User: A glutamate sits amid largely nonpolar side chains at this site on FabZ, the 3-hydroxyacyl-[acyl-carrier-protein] dehydratase of Dechloromonas aromatica. How does this 64-residue minibinder meet it?

Target: MDIIEILEHLPHRYPFLLVDRVLEIEPGKSIHAYKNVTINEPFFVGHFPHHPVMPGVLIMEALAQAAGILSFKSMDEKPSPDTVFYFAGIDEARFKKPVMPGDQLHLHIEIERQMRGVWKYKAEARVDGQLAASAKLMCAKRDL

Starting binder: GEYDFSNPYLRFSMILLLAALGEYEEARRLVREARRHIRRNPDEQLRREVTSVLDWIERWIDRQ

Structure prediction before any mutation:
């Protein structure tokens, strides 16, 4: 799944879209995506001028966006003006190593449970095969 | 929508979604709430991180 198809499955646009490519997706089960983290990322301006590190809150957002793609594909649906998919909960957030310019941030999401319009996921972010962050995520679908 | 914002990651996700949808007034309101909430967090590094990201988001919204 290239960026053109990703734009059909997420409402996010520059500078808030944090998924560049989907490498593998198994609807109803899992997704493997990535973001290239470059020196030109707009969120580095204030974090930090002498030591660029991707904010942990944005690592979690990238994981949530990959989870959103998985859920839309699993339902065979696309975002519409009448429906949003949003990050409703997070448990067990852990940060193991910093993510810096030059890193490719790999996003691994597995569906653990789906019930009553709520999805729960196991989420891992990796750089060079090493765990950078992990969490349990919860996303919900909302009709507008 | 008042819910437990003891987890700053939830606030950011909603702010970013609202900004992506062009709902700038509501996104600004949530930015103000997030700033108020994080000011009370005892973790200095988390406060600096959250404040940095909120500043970036708000600056971007203000330019639209």
């Amino acid at each position: 799944m290239d960026i053109i198809e990703i734009l059909e499955h997420l409402p996010h646009r520059y500078p808030f879209l944090l998924v560049d490519r989907v490498l593998e997706i198994e609807p109803g089960k899992s997704i493997h995506a990535y973001k290239n983290v470059t020196i030109n990322e707009p969120f580095f301006v204030g974090h930090f001028p002498h030591h660029p590190v991707m904010p942990g809150v944005l690592i979690m957002e990238a994981l949530a966006q990959a989870a959103g793609i998985l859920s839309f594909k699993s339902m065979d649906e696309k975002p519409s003006p009448d429906t949003v998919f949003y990050f409703a909960g997070i448990d067990e957030a852990r940060f193991k190593k910093p993510v810096m310019p030059g890193d490719q941030l790999h996003l691994h999401i597995e569906i653990e449970r789906q019930m009553r319009g709520v999805w729960k996921y196991k989420a891992e972010a990796r750089v060079d095969g090493q765990l950078a962050a992990s969490a349990k995520l919860m996303c919900a679908k909302r009709d507008l | 929508g008042e819910y437990d914002f003891s987890n700053p990651y939830l606030r950011f996700s909603m702010i970013l979604l609202l900004a992506a949808l062009g709902e700038y007034e509501e996104a600004r309101r949530l930015v103000r709430e997030a700033r108020r909430h994080i000011r009370r967090n005892p973790d200095e590094q988390l406060r600096r991180e959250v404040t940095s990201v909120l500043d970036w988001i708000e600056r971007w919204i203000d330019r639209q």

Model: Every structure here is a prediction, and each effect on binding is computed from the modelled interface rather than measured. Binder S13, in helix 1, hydrogen-bonds to that glutamate, target E61. The same helix rests against the target strand from Y86 to I90, while helix 3 covers target P15, F16, P42, F43 and P55 to L58. Each design is compared with its parent sequence, the best one so far.

User: Is R48Y/E49W better, worse or the same as the start for binding?

Model: Far worse, by prediction. In helix 3, binder E49 hydrogen-bonds to the backbone of target G56 and V57. Tryptophan loses those bonds and lies against target F48, V53 and P55, while binder position 48 touches target F48 either way. The large ring may fit this spot poorly, but the two changes cannot be separated.

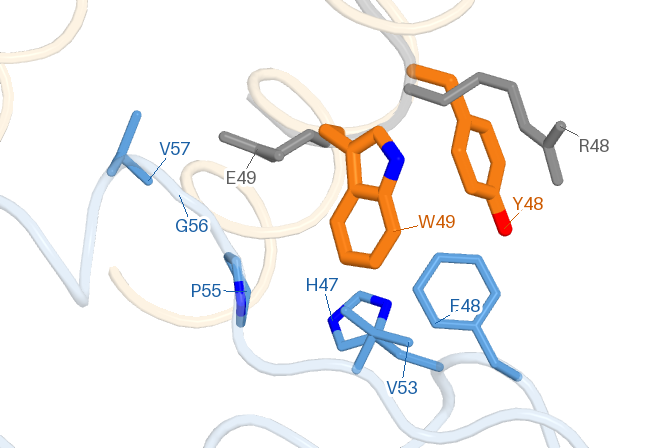
R48Y/E49W near target H47, F48, P55 and G56, with old side chains gray, new ones orange and target residues blue. Here and below, any dashes link polar atoms that lie close in one sampled model; the discussion ignores those that don't recur across predictions.

User: Does L16W/E49Y weaken or strengthen binding?

Model: It greatly weakens predicted binding. In the parent sequence, L16 of helix 1 nestles against target F16 and E61, and E49 bonds to the target backbone. The new design cannot be placed reliably, so crowding by two larger rings is only a possibility.

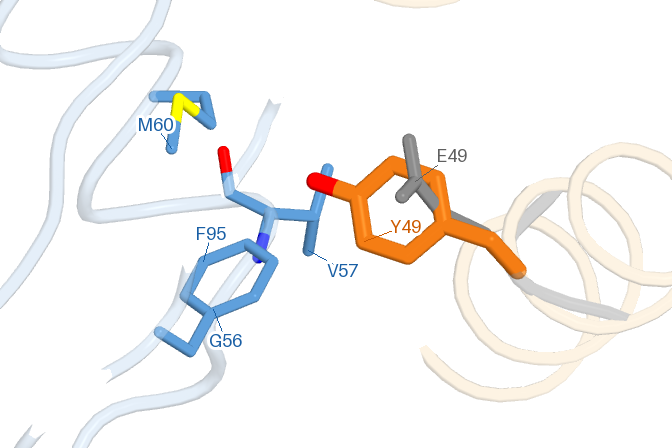
E49Y with target G56, V57, M60 and F95, the old binder overlaid on the new pose.

User: Suppose someone swaps in L10V/A20S. Is that an upgrade?

Model: Yes, a predicted upgrade, and it becomes the parent sequence. Both positions lie in helix 1. The smaller V10 keeps leucine's contacts with target F87, A88 and G89. Where A20 only grazes target P11 and H12, S20 rests on H12 and hydrogen-bonds to the backbone of R13. Either a neater fit against the strand or the added bond could contribute.

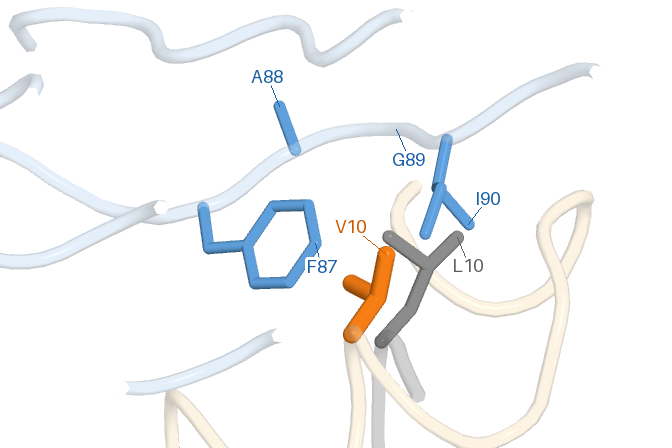
L10V beside target F87, A88, G89 and I90.

User: How does A19M/V53A compare with the parent sequence?

Model: It is predicted to be worse. Binder position 19 touches target F16 as either residue. In helix 3, binder V53 sits against target P55, V57 and L58, whereas alanine scarcely reaches V57. Leaving that nonpolar patch underfilled is a plausible cost, though the methionine may share the blame.

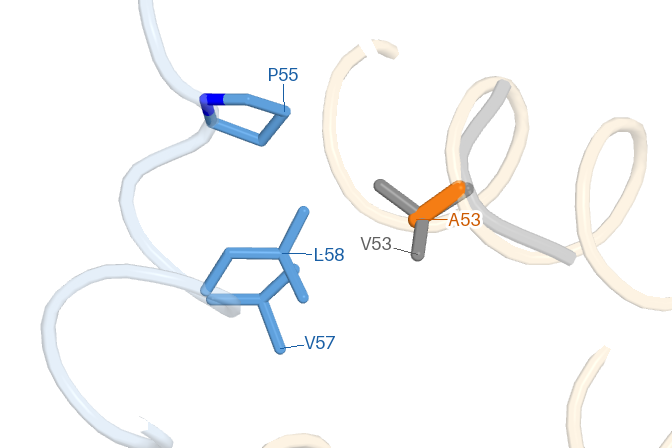
V53A facing target P55, V57 and L58.

User: Does E49Y/W56Y strengthen binding or weaken it?

Model: It weakens it in the model. Binder Y49 still bonds to the target backbone, and Y56 keeps tryptophan's contacts with target P15, F16, P42 and F43, adding a bond to the P15 backbone. However, binder S52 loses target G46 and H47, and binder V53 loses target L58. Helix 3 may seat less well overall.

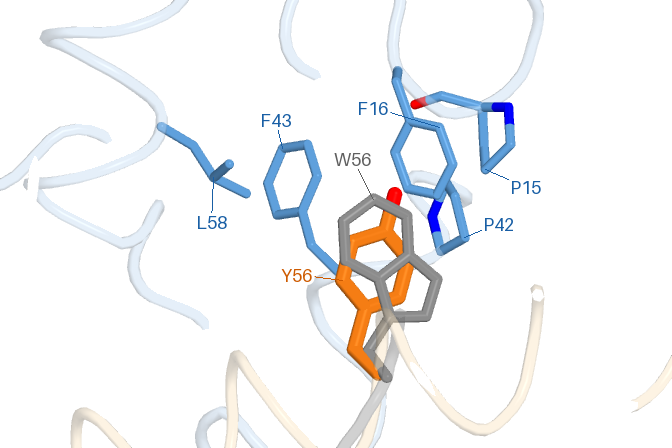
W56Y among target P15, F16, P42, F43 and L58.

User: Would V53L be an upgrade?

Model: Yes, computed binding improves, and L53 is carried forward. Leucine meets the same target residues as valine: P55, V57 and L58. Binder W56 gains a hydrogen bond to the target P42 backbone, although a few neighboring contacts lapse. The extra carbon probably fills the patch more fully, which also fits the poorer showing of the design with alanine here.

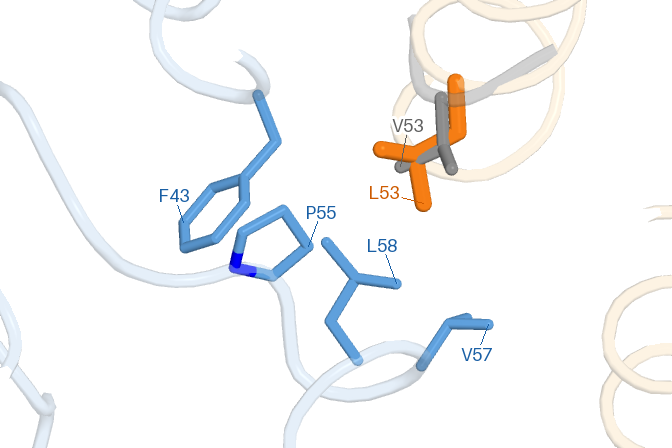
V53L with target F43, P55, V57 and L58.

User: Is S20A better, worse or the same?

Model: About the same in prediction, so S20 stays. Alanine gives up the bond to the target R13 backbone and only brushes P11, H12 and F16. That bond appears dispensable, which hints that V10 matters more in L10V/A20S, though L10V never appears alone.

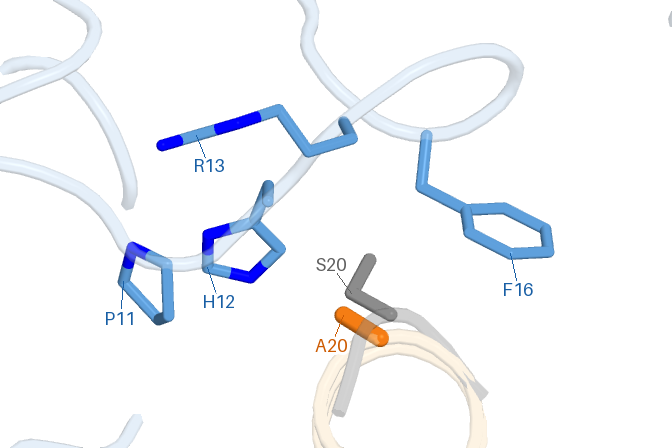
S20A beside target P11, H12, R13 and F16.

User: Does L21R/I57V weaken or strengthen binding?

Model: It strengthens predicted binding, and both changes join the parent sequence. In helix 1, L21 grazes target P11, while R21 lies loosely near target S80, P81, T83 and L144. In helix 3, binder V57 settles against target F16, which I57 hardly reaches. Arginine may suit a partly exposed position and valine may seat better, but neither can be credited alone.

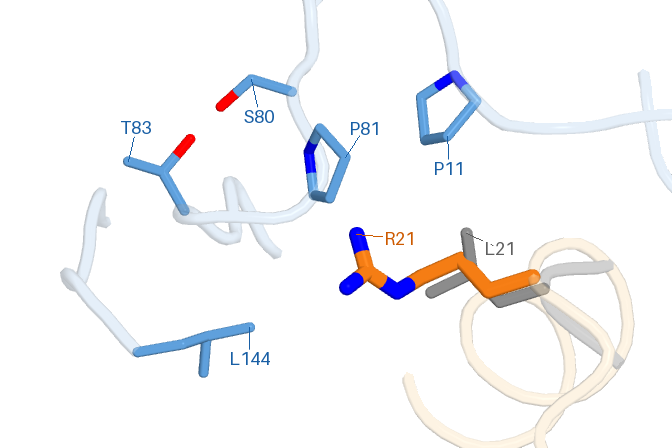
L21R near target P11, S80, P81, T83 and L144.

User: Suppose Y3F/S13K goes in. Is that an upgrade?

Model: No, a large predicted downgrade. Y3, in the binder's opening loop, lies across target G89, I90, K120 and K136 to M138; F3 moves to F85, F87 and A88. K13 replaces serine's hydrogen bond to target E61 with a salt bridge, but binder Y9 and V10 both lose target F87. The long lysine may displace helix 1 despite the matching charge, or the loop shift may be responsible.

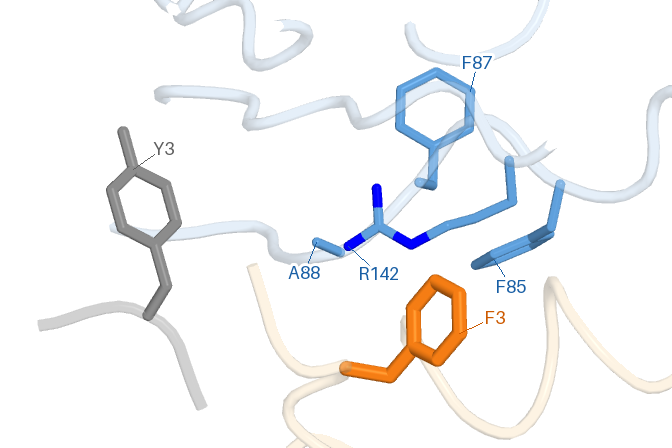
Y3F with target F85, F87, A88 and R142, the old binder overlaid on the new pose.

User: Is F5L better or worse than the parent sequence, or level with it?

Model: Roughly level, as modelled, and it is not kept. Binder loop residue F5 touches target M138, while leucine finds no lasting partner. Small contacts come and go elsewhere, and the ring seems to contribute little.

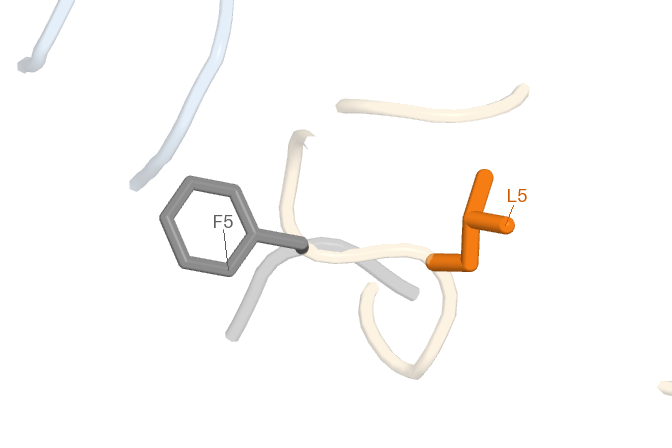
F5L, with the old binder overlaid on the new pose and no target residue close enough to draw.

User: Does M14A weaken or strengthen binding?

Model: Neither; predicted binding is steady, and M14 stays. Alanine removes this helix 1 position's contact with target Y86, while binder E2 gains a salt bridge to target K120. The methionine contact may be minor, or the loop may compensate for it.

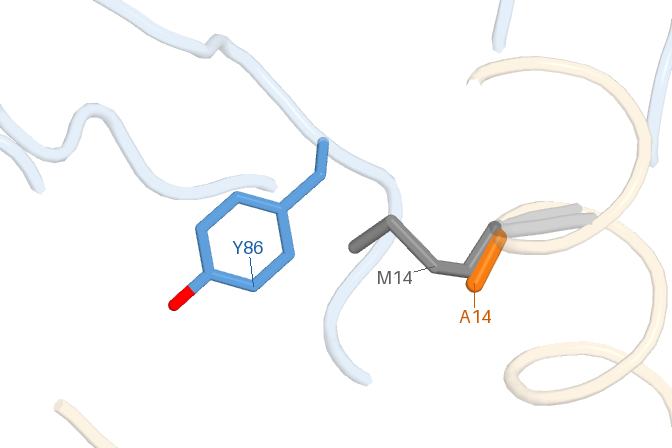
M14A next to target Y86.

User: Would swapping in N7W/S20E be an upgrade?

Model: No, a predicted downgrade. Binder loop residue N7 skims target I90, and tryptophan makes no stable contact. E20 touches target H12 and F16 without serine's backbone bond, while binder L17 loses target P11 and A19 loses target F16. Since alanine also lacks that bond and is tolerated, likelier causes are glutamate's size or charge, or the unpartnered tryptophan.

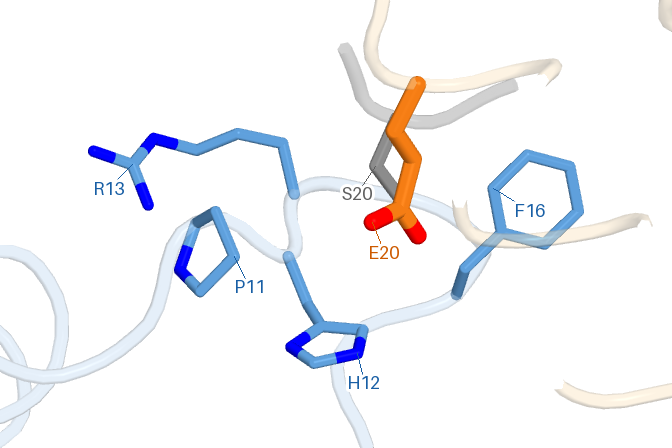
S20E among target P11, H12, R13 and F16.

User: Is L17Q better, worse or the same?

Model: Computed binding is about the same, so L17 remains. Glutamine keeps this helix 1 position against target P11, and its amide adds a hydrogen bond to the target F85 backbone. That bond may merely repay the cost of taking a polar group out of water.

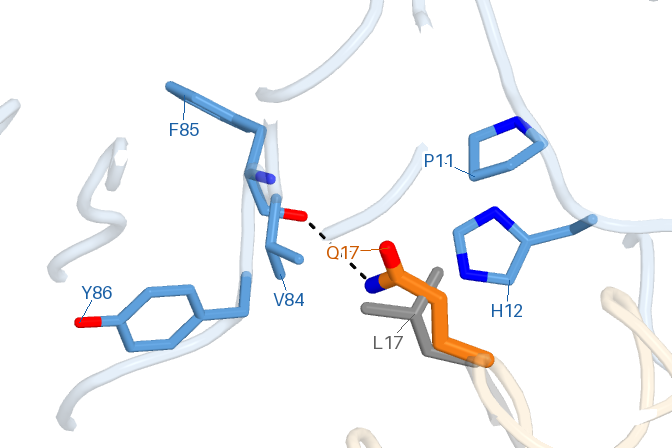
L17Q with target P11, V84, F85 and Y86.

User: Does Y3V/W56M strengthen or weaken binding?

Model: Neither, according to the prediction, and the parent sequence stands. Binder V3 leaves tyrosine's broad patch for target Y86 and A88. Binder M56 holds target P42 and F43 but loses P15, F16 and the bond to the P42 backbone. The contacts do not explain why these losses cost so little.

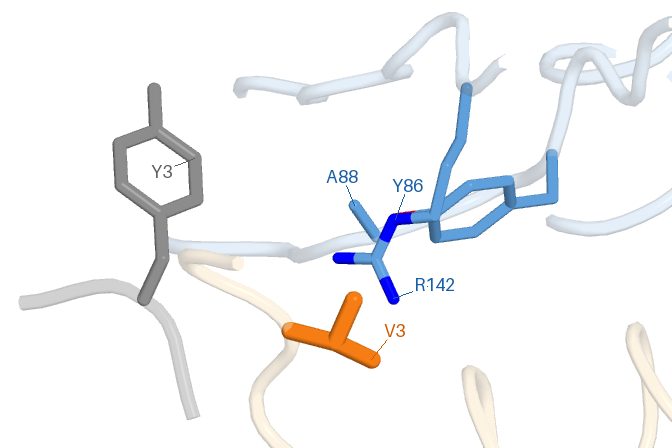
Y3V with target Y86, A88 and R142, the old binder overlaid on the new pose.

User: Suppose someone tries F5V/E49N. An upgrade?

Model: No, more of a wash in the model, and neither change is kept. Binder position 5 loses target M138. E49 hydrogen-bonds to target H47 and the backbone of G56 and V57, whereas the shorter N49 simply touches H47. Neither glutamate's charge nor its bonds appear essential here.

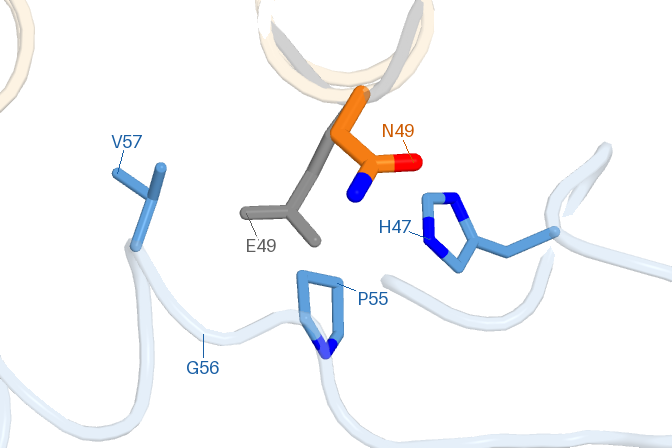
E49N near target H47, P55, G56 and V57.

User: With L21R/I57V now in the parent sequence, is S20A better, worse or the same?

Model: Again about the same by prediction, and serine is retained. Alanine touches target H12 without the R13 backbone bond, and binder R21 gains a bond to the target T83 backbone. Either small residue seems to fit beside this target loop.

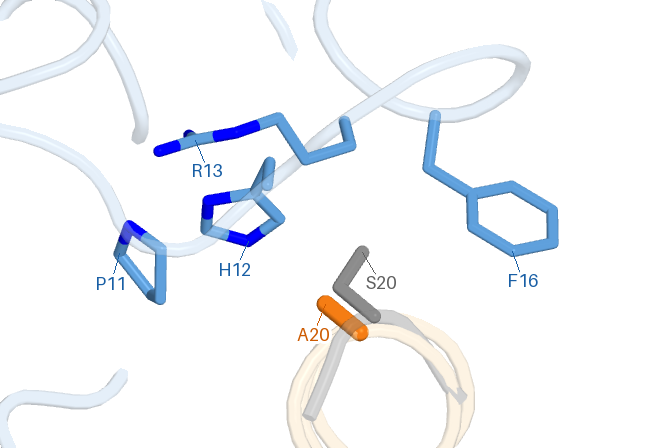
S20A alongside target P11, H12, R13 and F16.

User: Does L17Y/E49M weaken or strengthen binding?

Model: It is expected to weaken it. Binder Y17 adds target V84 to its P11 contact, and M49 lies against target H47, P55, G56 and V57 with no hydrogen bonds. Asparagine's tolerance at 49 argues against blaming the missing bonds alone. A long nonpolar chain may sit poorly against that backbone, or tyrosine may be too bulky at 17.

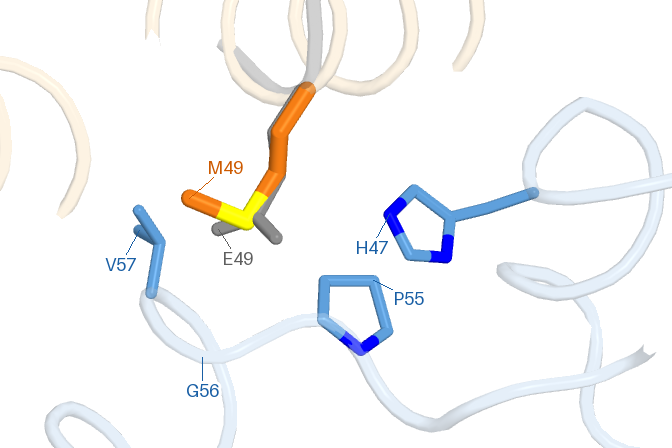
E49M against target H47, P55, G56 and V57.

User: Would E2D/F5E be an upgrade?

Model: No, predicted binding hardly moves, and the changes are dropped. In the binder's opening loop, E2 grazes target I90 and D91. D2 instead touches target M138, which position 5 gives up on becoming glutamate. This loop seems able to trade contacts at little cost.

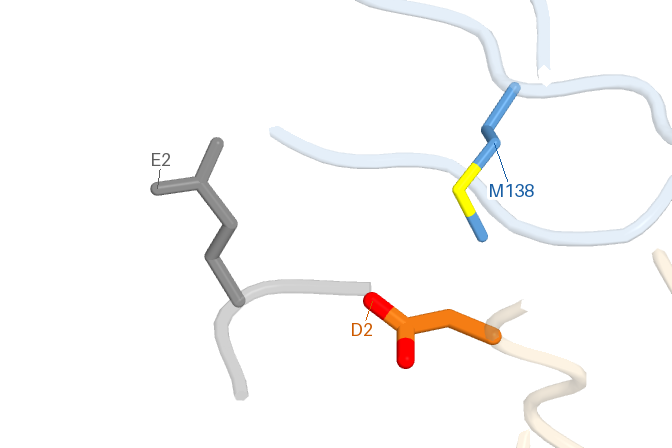
E2D beside target M138, the old binder overlaid on the new pose.

User: Which design is best overall?

Model: The one carrying L10V/A20S/L21R/V53L/I57V. Its predicted binding is far better than the start's, and its interface is modelled with confidence.

Its sequence: GEYDFSNPYVRFSMILLLASRGEYEEARRLVREARRHIRRNPDEQLRREVTSLLDWVERWIDRQ

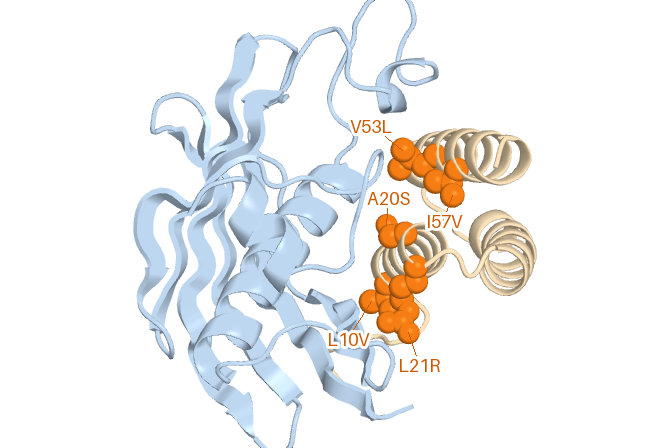
The whole final complex, with the target pale blue, the binder pale orange and side chains that differ from the start as orange spheres.

User: What does this target want from a binder?

Model: The predictions favor two closely seated helices with mostly nonpolar faces. The clearest preference is at binder position 53, where leucine beats valine against target P55, V57 and L58. Binder W56, V57 and W60 gather around target F16, although a design with methionine at 56 holds level. In helix 1, Y9 and V10 cover the target strand around F87, F12 meets target V57 and L58, and S13 and L16 meet target E61. Y9, F12 and W60 are never varied, so their importance is inferred from contacts alone.

The favored designs have serine or alanine at 20, a polar glutamate or asparagine at 49, and R21 together with V57. Positions 2, 5 and 14 look permissive, and 17 accepts glutamine.

The predictions disfavor designs with alanine at 53, with tryptophan, tyrosine or methionine at 49, or with larger residues at 13, 16 or 20, though each of these comes paired with another change. An added hydrogen bond or salt bridge is no assurance of a gain, so the safer choice is a side chain that fills its space without disturbing its neighbors.